# Editing a minibinder against methylated-DNA--protein-cysteine methyltransferase

The target, a DNA repair protein, has this sequence: MSELSKLTIKVPIGLLEITATDEAIVGVKPANHGENVEANDLAQKCKTELEEYFAGKRKNFDLPLADEGTDFQKQVWEQLQLIPYGQTRTYGEIAKMMGKPKASRAIGMANHNNPILILVPCHRVIGADGSLTGYAAGIEAKKYLLEFEKKNK

The starting design is a 68-residue minibinder: MRARYRYDIFFPVDGRVITLYLETNDLEEFKRFVRRVARRYGVPLDSIYARRSRPGVRTTIRPLDLDQ

This is the structural model for those sequences.
């Protein structure tokens, strides 16, 4: 197992911790405090791409991601990446697109367990009534990201 | 020897997302595959998203760029 590199960045939704191996981004998660440890090249590239995203200059990412999770989780996370910048889908719509129309609750659980925020855009999935629950970084962060993307679309 | 890369492509047809793949280290073979799929399904190339993978590592899924 490669050593994990960690890099914390400050963005409009708070602190995010990037974790990476030499080969792949493993996580982008909320952090309570920052500690900048010498980061590998991938963590630094991820930081740069996230900074471009929050500057409104980047809509798609070009980063290697760790391929970890159950088969079902990975299928959900794949579908999230197909949601265009500035758009949303409901959990039911994702279920239908996957060919599993009865799986909306399980999709919500997989969405919540997304280890790589923003790069895998779980913030773009909403409830049928427009509710913003189920985002790992909290409702305010999800609201910010959706409004930000709509403004910069 | 088996290919070390797998390319997945994703595109919409009739409200569903179709996923197909090709295992190849030959980028030109991948480009030919994508064009064949686009023609077969009658979809524009700009509706197709792609991902390249190897064991344990996948790129982000991005709009297709055939560099044409």
């Amino acid at each position: 197992m490669s050593e994990l590199s960690k890099l914390t960045i400050k963005v409009p939704i708070g602190l995010l911790e990037i974790t990476a191996t030499d080969e792949a981004i493993v996580g982008v998660k909320p952090a309570n405090h920052g500690e900048n440890v010498e980061a590998n090249d991938l963590a630094q590239k991820c930081k740069t791409e996230l900074e471009e995203y929050f500057a409104g200059k980047r809509k798609n990412f070009d980063l290697p991601l760790a391929d970890e999770g159950t088969d079902f989780q990975k299928q959900v996370w794949e579908q999230l990446q197909l949601i265009p910048y500035g758009q949303t889908r409901t959990y039911g719509e994702i279920a239908k697109m996957m060919g599993k129309p009865k799986a909306s609750r399980a999709i919500g659980m997989a969405n919540h367990n997304n280890p790589i925020l923003i790069l895998v855009p779980c913030h773009r999935v909403i409830g049928a009534d427009g509710s913003l629950t189920g985002y790992a970084a909290g409702i305010e962060a999800k609201k910010y990201l959706l409004e930000f993307e709509k403004k910069n679309k | 020897m088996r290919a070390r890369y797998r390319y997945d492509i994703f595109f919409p047809v009739d409200g569903r997302v179709i996923t197909l793949y090709l295992e190849t280290n030959d980028l030109e073979e991948f480009k030919r595959f994508v064009r064949r799929v686009a023609r077969r399904y009658g979809v524009p190339l700009d509706s197709i998203y792609a991902r390249r993978s190897r064991p344990g590592v996948r790129t982000t899924i991005r709009p297709l760029d055939l560099d044409q």

The site of interest on the methyltransferase includes a stretch from N60 to D67, in which P64, L65 and A66 form a short strand. Helices contribute E78, Q79, Q81, L82, K96 and M97, and other loops add E23, A24, P84, G99 and L119. All structures and effects on binding described here are computed predictions, not laboratory measurements.

Each mutant is made from the best design so far, called the incumbent, and compared with it. Edits always refer to the binder.

## 1. G15Y+V17L+R62H

The mutant G15Y+V17L+R62H has lower predicted affinity than the starting design, which remains the incumbent. A flexible loop glycine gains an aromatic ring, a valine in the second strand grows larger, and a loop arginine becomes a mostly neutral histidine. Neither design can be placed reliably on the target, so contacts cannot explain the loss.

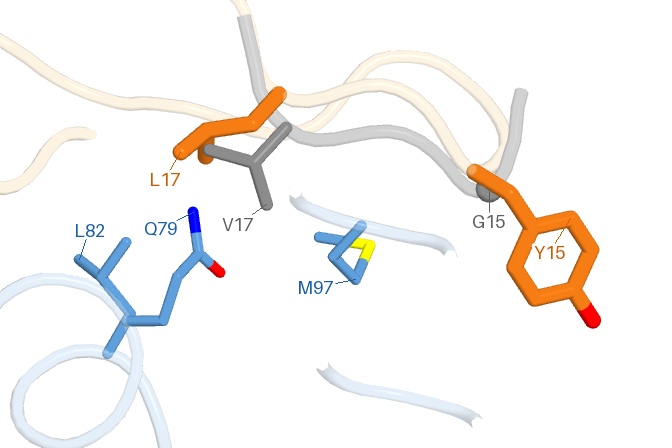
V17L and G15Y are shown near target Q79, L82 and M97, with old side chains in gray, new ones in orange and target residues in blue. The close-ups each come from a single predicted structure, whose polar contacts are dashed; the text follows the consensus of the predictions, so the two can differ.

## 2. I61L+P63D

Together, I61L+P63D are expected to reduce affinity, and both are dropped. In the loop near the binder's C terminus, leucine shifts a hydrophobic branch, while aspartate replaces a rigid ring with a negative charge. The binding mode is uncertain before and after, leaving the cause open.

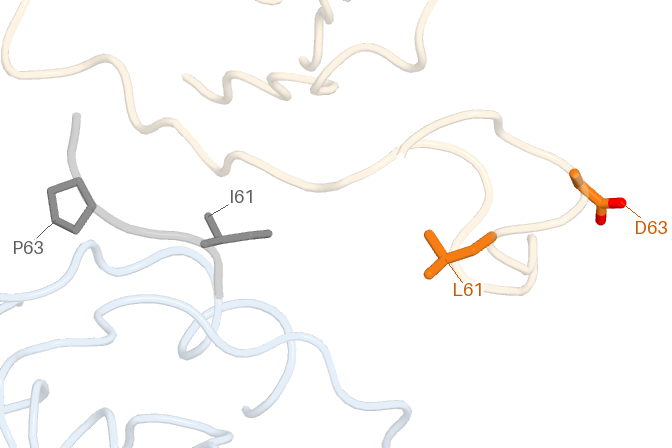
I61L and P63D appear on superimposed binders, with no target residue near enough to draw.

## 3. G56S+P63F

With G56S+P63F, predicted affinity is lower and the incumbent stands. Serine restricts a loop backbone more than glycine does, whereas phenylalanine frees it relative to proline and adds bulk. There is no dependable complex in which to trace either effect.

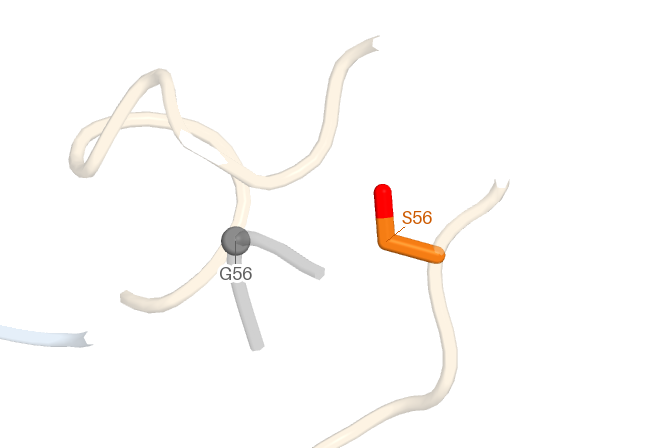
G56S appears on superimposed binders, with no target residue in drawing range.

## 4. R62I+P63S

The pair R62I+P63S is expected to reduce affinity and is set aside. It removes a positive charge and a backbone constraint from adjacent loop positions. The binder's placement stays unresolved, and because every edit of its P63 has come with another, the proline's own importance is unknown.

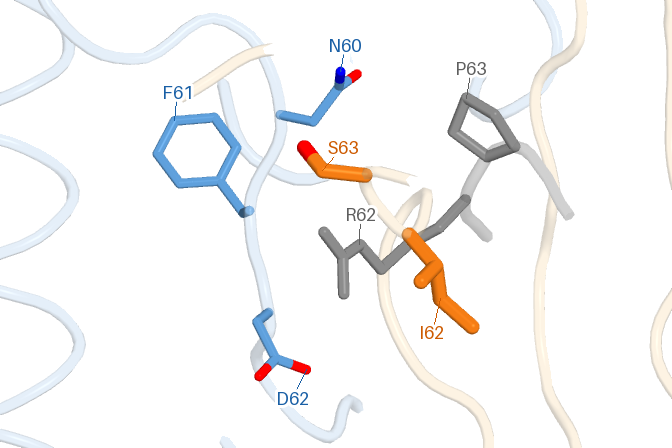
R62I and P63S are drawn with target N60, F61 and D62.

## 5. Y49S+G56K

For Y49S+G56K, predicted affinity is lower than the incumbent's, so neither edit is kept. The binder's third strand loses an aromatic ring, and a loop glycine becomes a long, charged lysine. Lost packing surface or lost flexibility could matter, but no reliable interface is available to support either idea.

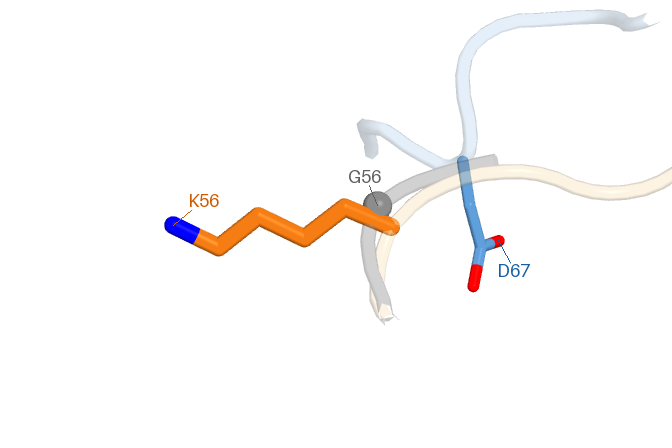
G56K is shown with target D67.

## 6. T60Y

The single edit T60Y leaves predicted affinity about the same, and the starting design stays. Tyrosine retains a hydroxyl at this loop position but carries it on a much larger side chain. With neither residue does the binder settle into a well-defined orientation.

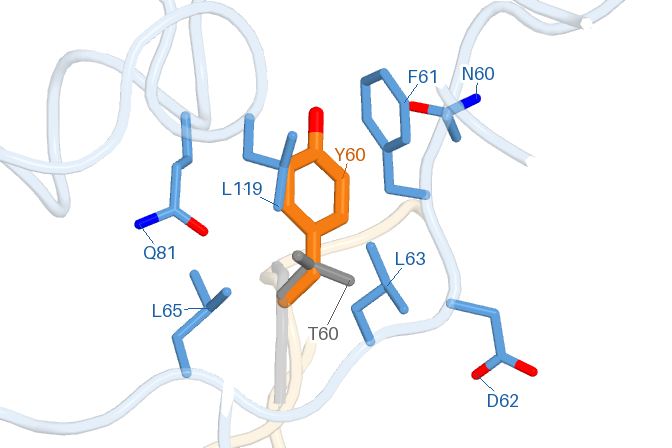
T60Y is shown among target N60 to L63, L65, Q81 and L119.

## 7. I61R

On its own, I61R is expected to reduce affinity, so isoleucine is retained. A compact hydrophobic side chain in the binder's loop becomes long and charged. The position may suit a nonpolar residue better, although that inference rests on chemistry alone while the docking remains uncertain.

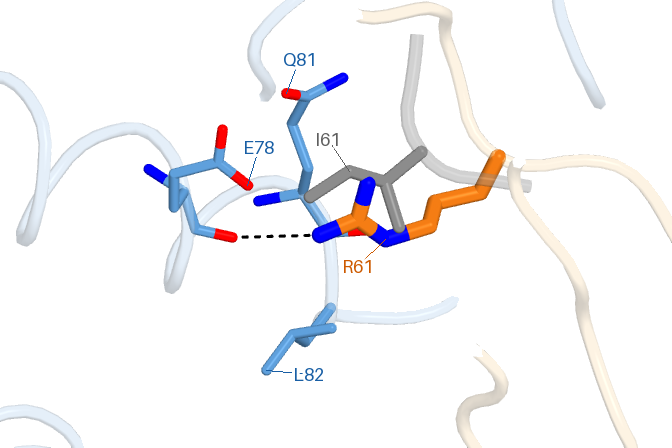
I61R is drawn with target E78, Q81 and L82.

## 8. P12M+Y49W

Predicted affinity is higher with P12M+Y49W, and this mutant becomes the incumbent. For the first time, the binder takes a well-defined position on the target. Its M12, in the first strand, makes no consistent contact, and its W49, in the third, only grazes target N60 and Q81.

Such light contacts do not account for the gain. Replacing proline restores a backbone NH and may regularize the strand, while tryptophan offers a broader nonpolar face than tyrosine. Either edit, or both, could be responsible.

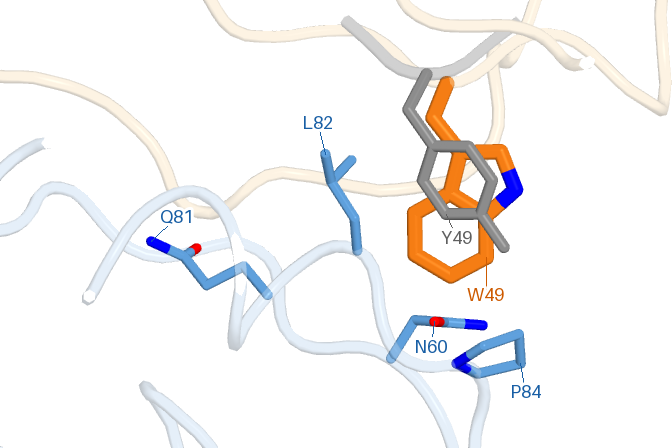
Y49W is shown with target N60, Q81, L82 and P84.

## 9. R62H

R62H alone is expected to reduce affinity and is not carried forward. In the incumbent, binder R62 forms a salt bridge from its loop to target D62. Histidine is shorter and usually uncharged, so it probably substitutes poorly beside this acidic residue. The mutant also loses the clear docking of its parent.

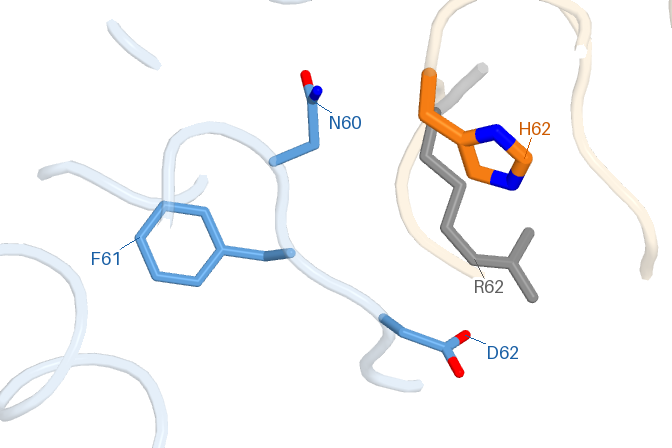
R62H is drawn beside target N60, F61 and D62.

## 10. I9V+T60P+R62Q

With I9V+T60P+R62Q, predicted affinity is far lower, and the incumbent holds. Binder I9, in the first strand, has no lasting target contact, but binder T60 is closely engaged. It rests against target F61, L63 and L65, hydrogen bonds to the backbone of F61 and L63, and pairs its own backbone with that of L63.

Proline has neither a hydroxyl nor a backbone NH, and glutamine at binder position 62 cannot keep the salt bridge to target D62. Both changes could explain why the mutant has no reliable placement, though their effects cannot be separated.

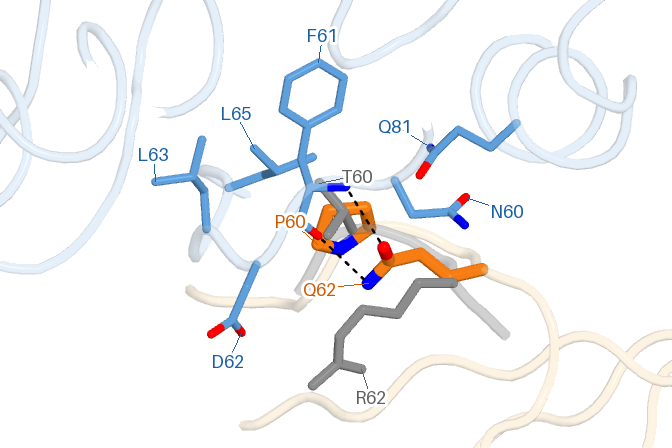
T60P and R62Q are shown with target N60 to L63, L65 and Q81.

## 11. V17T

The edit V17T is expected to enhance affinity and joins the incumbent. Valine in the binder's second strand lies against target L82. Threonine instead packs against target Q79 and hydrogen bonds to it, while its backbone bonds to the backbone of target M97.

Threonine keeps the branched shape that suits a strand but exchanges a methyl group for a hydroxyl, a natural partner for a glutamine amide. The new bonds appear to outweigh the loss of packing on target L82, which binder I61 also gives up.

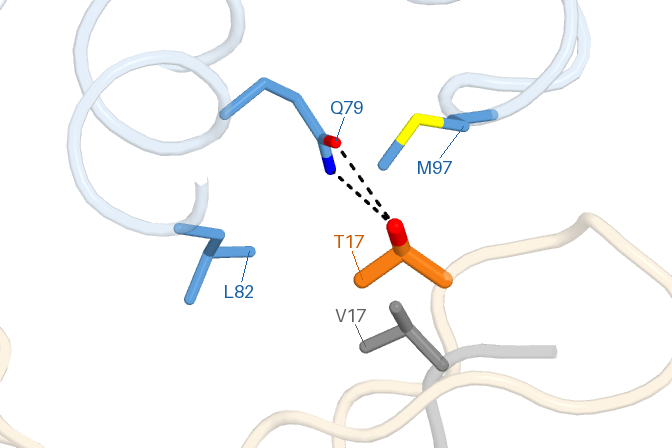
V17T is drawn with target Q79, L82 and M97.

## 12. V57I+T59D+T60N

The combination V57I+T59D+T60N has higher predicted affinity, and all three edits are kept. In the fourth strand, binder I57 preserves valine's packing on target A24 and P64 and also reaches E23. Binder D59, like the threonine before it, only brushes the target around L63 and P64.

Binder N60 retains the packing on target F61 and L65 and the hydrogen bonds to the L63 backbone. It gives up the bond to target F61 and the packing on L63, but gains bonds to target Q81 and the L119 backbone. An amide that both donates and accepts hydrogen bonds plausibly suits this meeting of target segments, although no edit is tested alone. The gain comes despite a lost salt bridge between binder R54 and target E23.

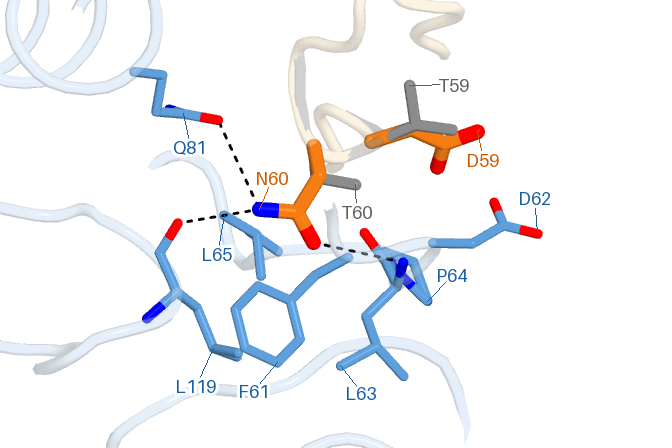
T60N and T59D are shown with target F61 to L65, Q81 and L119.

## 13. V13L+R16L+N25D

V13L+R16L+N25D is expected to enhance affinity, making this mutant the incumbent. Binder positions 13, in the first strand, and 25, in a loop, have no persistent target contact before or after. In the second strand, binder R16 packs against target G99, whereas L16 merely skims K96, M97 and G99.

The contacts offer no clear explanation. Removing a positive charge near target K96 might help, as might changes within the binder's own fold.

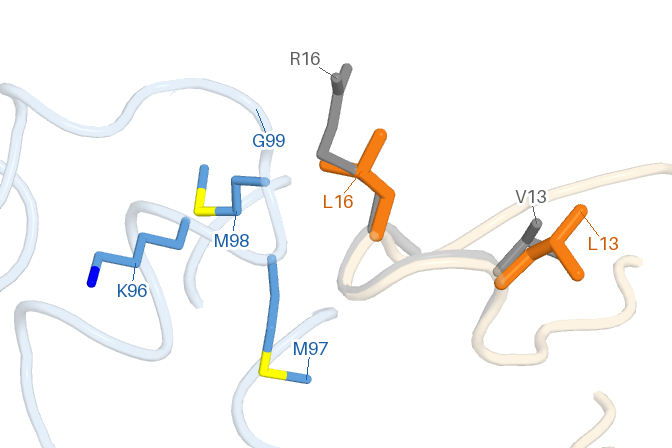
R16L and V13L are drawn with target K96, M97, M98 and G99.

## 14. G15F+W49L+R62H

Predicted affinity is much lower for G15F+W49L+R62H, and the mutant is discarded. By now binder W49 packs against target L82 and P84, whereas leucine scarcely reaches L82. Binder G15 lightly touches target K96 and M97 from its loop, but phenylalanine finds no steady partner. Binder R62, here resting on target F61 and D62, gives way to a histidine that contacts target N60 and D62 and hydrogen bonds to the latter.

Binder T17 also loses its packing on target Q79 and its backbone bond to M97. Replacing the nearby glycine may distort that region, but all three edits could contribute to the decline.

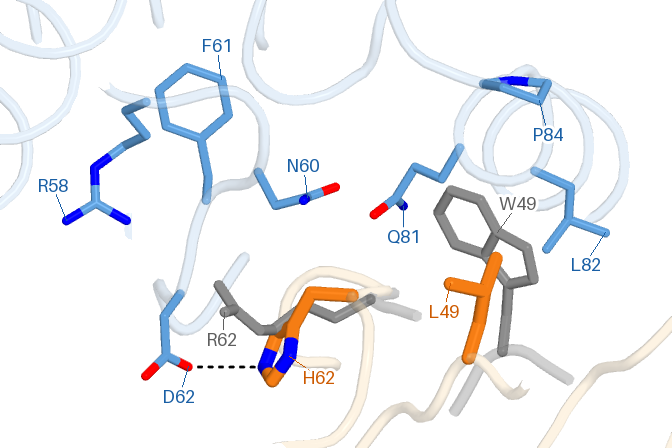
R62H and W49L are shown with target residues including N60, F61, D62, L82 and P84.

## 15. F10Y+R62L

The edits F10Y+R62L are expected to reduce affinity sharply, leaving the incumbent in place. In the binder's first strand, tyrosine packs against target E78 and L82 just as phenylalanine does. Leucine at position 62 trades arginine's contacts with target F61 and D62 for target N60, and binder P63 loses its own contact with that asparagine.

The visible disruption centers on the loop, consistent with the cost of R62H alone. A penalty for the added tyrosine hydroxyl cannot be excluded.

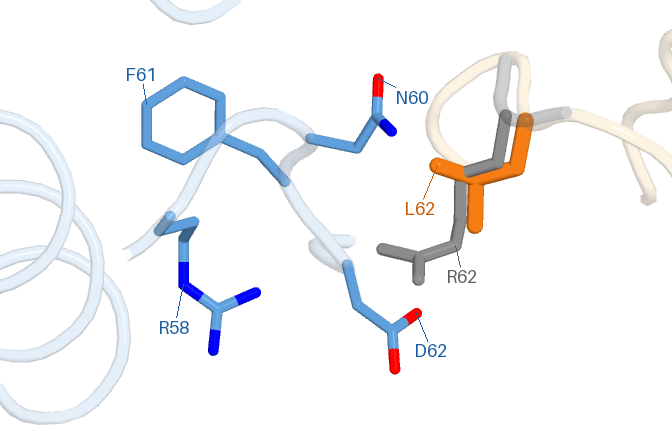
R62L is drawn with target R58, N60, F61 and D62.

## 16. R54I+R58K+R62I

With R54I+R58K+R62I, predicted affinity is far lower, and none of the edits is adopted. In the incumbent, binder R54 in the third strand only grazes target E23, and binder R62 lies against target F61 and D62. Binder R58, in the fourth strand, pairs its backbone with target L65, packs on D67 and forms salt bridges with D67 and E78.

The mutant cannot be positioned with confidence. Lysine keeps the charge but may be less able than arginine's broad guanidinium group to bridge two acids. That loss cannot be disentangled from the removal of the other two arginines.

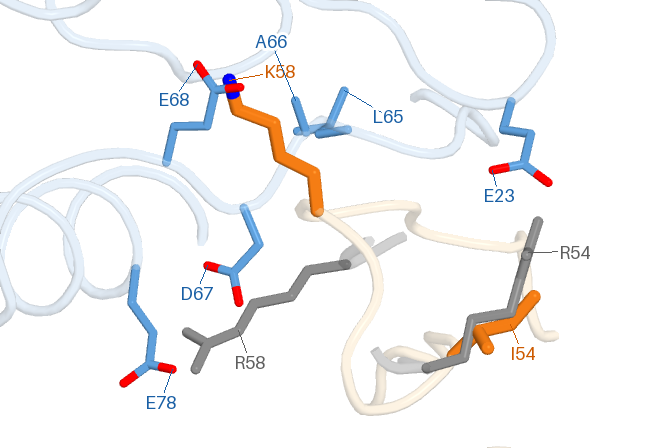
R58K and R54I appear on superimposed binders with target E23, L65 to E68 and E78.

## The final design and what the target favors

The best design is mutant 13, which carries P12M+V13L+R16L+V17T+N25D+Y49W+V57I+T59D+T60N relative to the start. Its predicted affinity is far higher than the starting design's, and its interface is modelled with confidence.

Its sequence is: MRARYRYDIFFMLDGLTITLYLETDDLEEFKRFVRRVARRYGVPLDSIWARRSRPGIRDNIRPLDLDQ

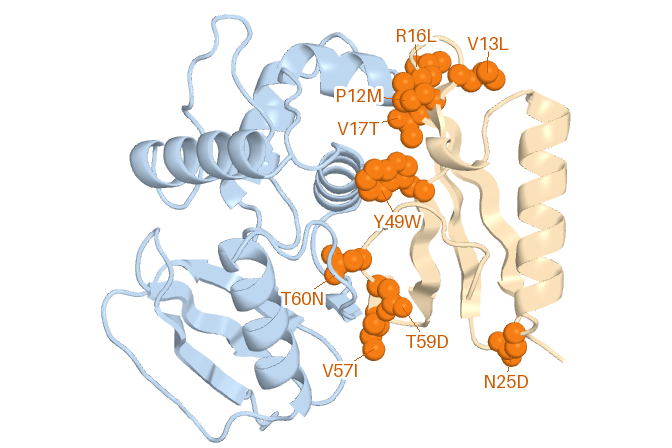
The final complex shows the target in pale blue and the binder in pale orange, with side chains that differ from the start as orange spheres.

The predictions favor a binder whose backbone runs alongside the target's, with binder G56, R58 and N60 hydrogen bonding to target D67, L65 and L63, respectively. Along this segment, the favored design has a branched hydrophobic residue at 57 against target A24 and P64, arginine at 58 between target D67 and E78, and a small polar residue at 60 reaching target Q81 and backbone groups. Isoleucine at 61 meets target E78 and Q81, arginine at 62 covers target F61 and D62, and proline at 63 rests on target N60.

Against the target's helices, the predictions favor threonine at binder position 17 for bonding to Q79. Aromatic binder residues F10 and W49 share target L82, binder M12 packs on target M97, and binder R51 adds a salt bridge to target E78.

Single edits support threonine over valine at 17, isoleucine over arginine at 61, and arginine over histidine at 62. Indeed, every mutant that replaces binder R62 has lower predicted affinity. With less certainty, because the edits come in groups, the predictions also argue against proline at 60, bulk at 15, a smaller nonaromatic residue at 49, and replacing binder G56, R58 or P63.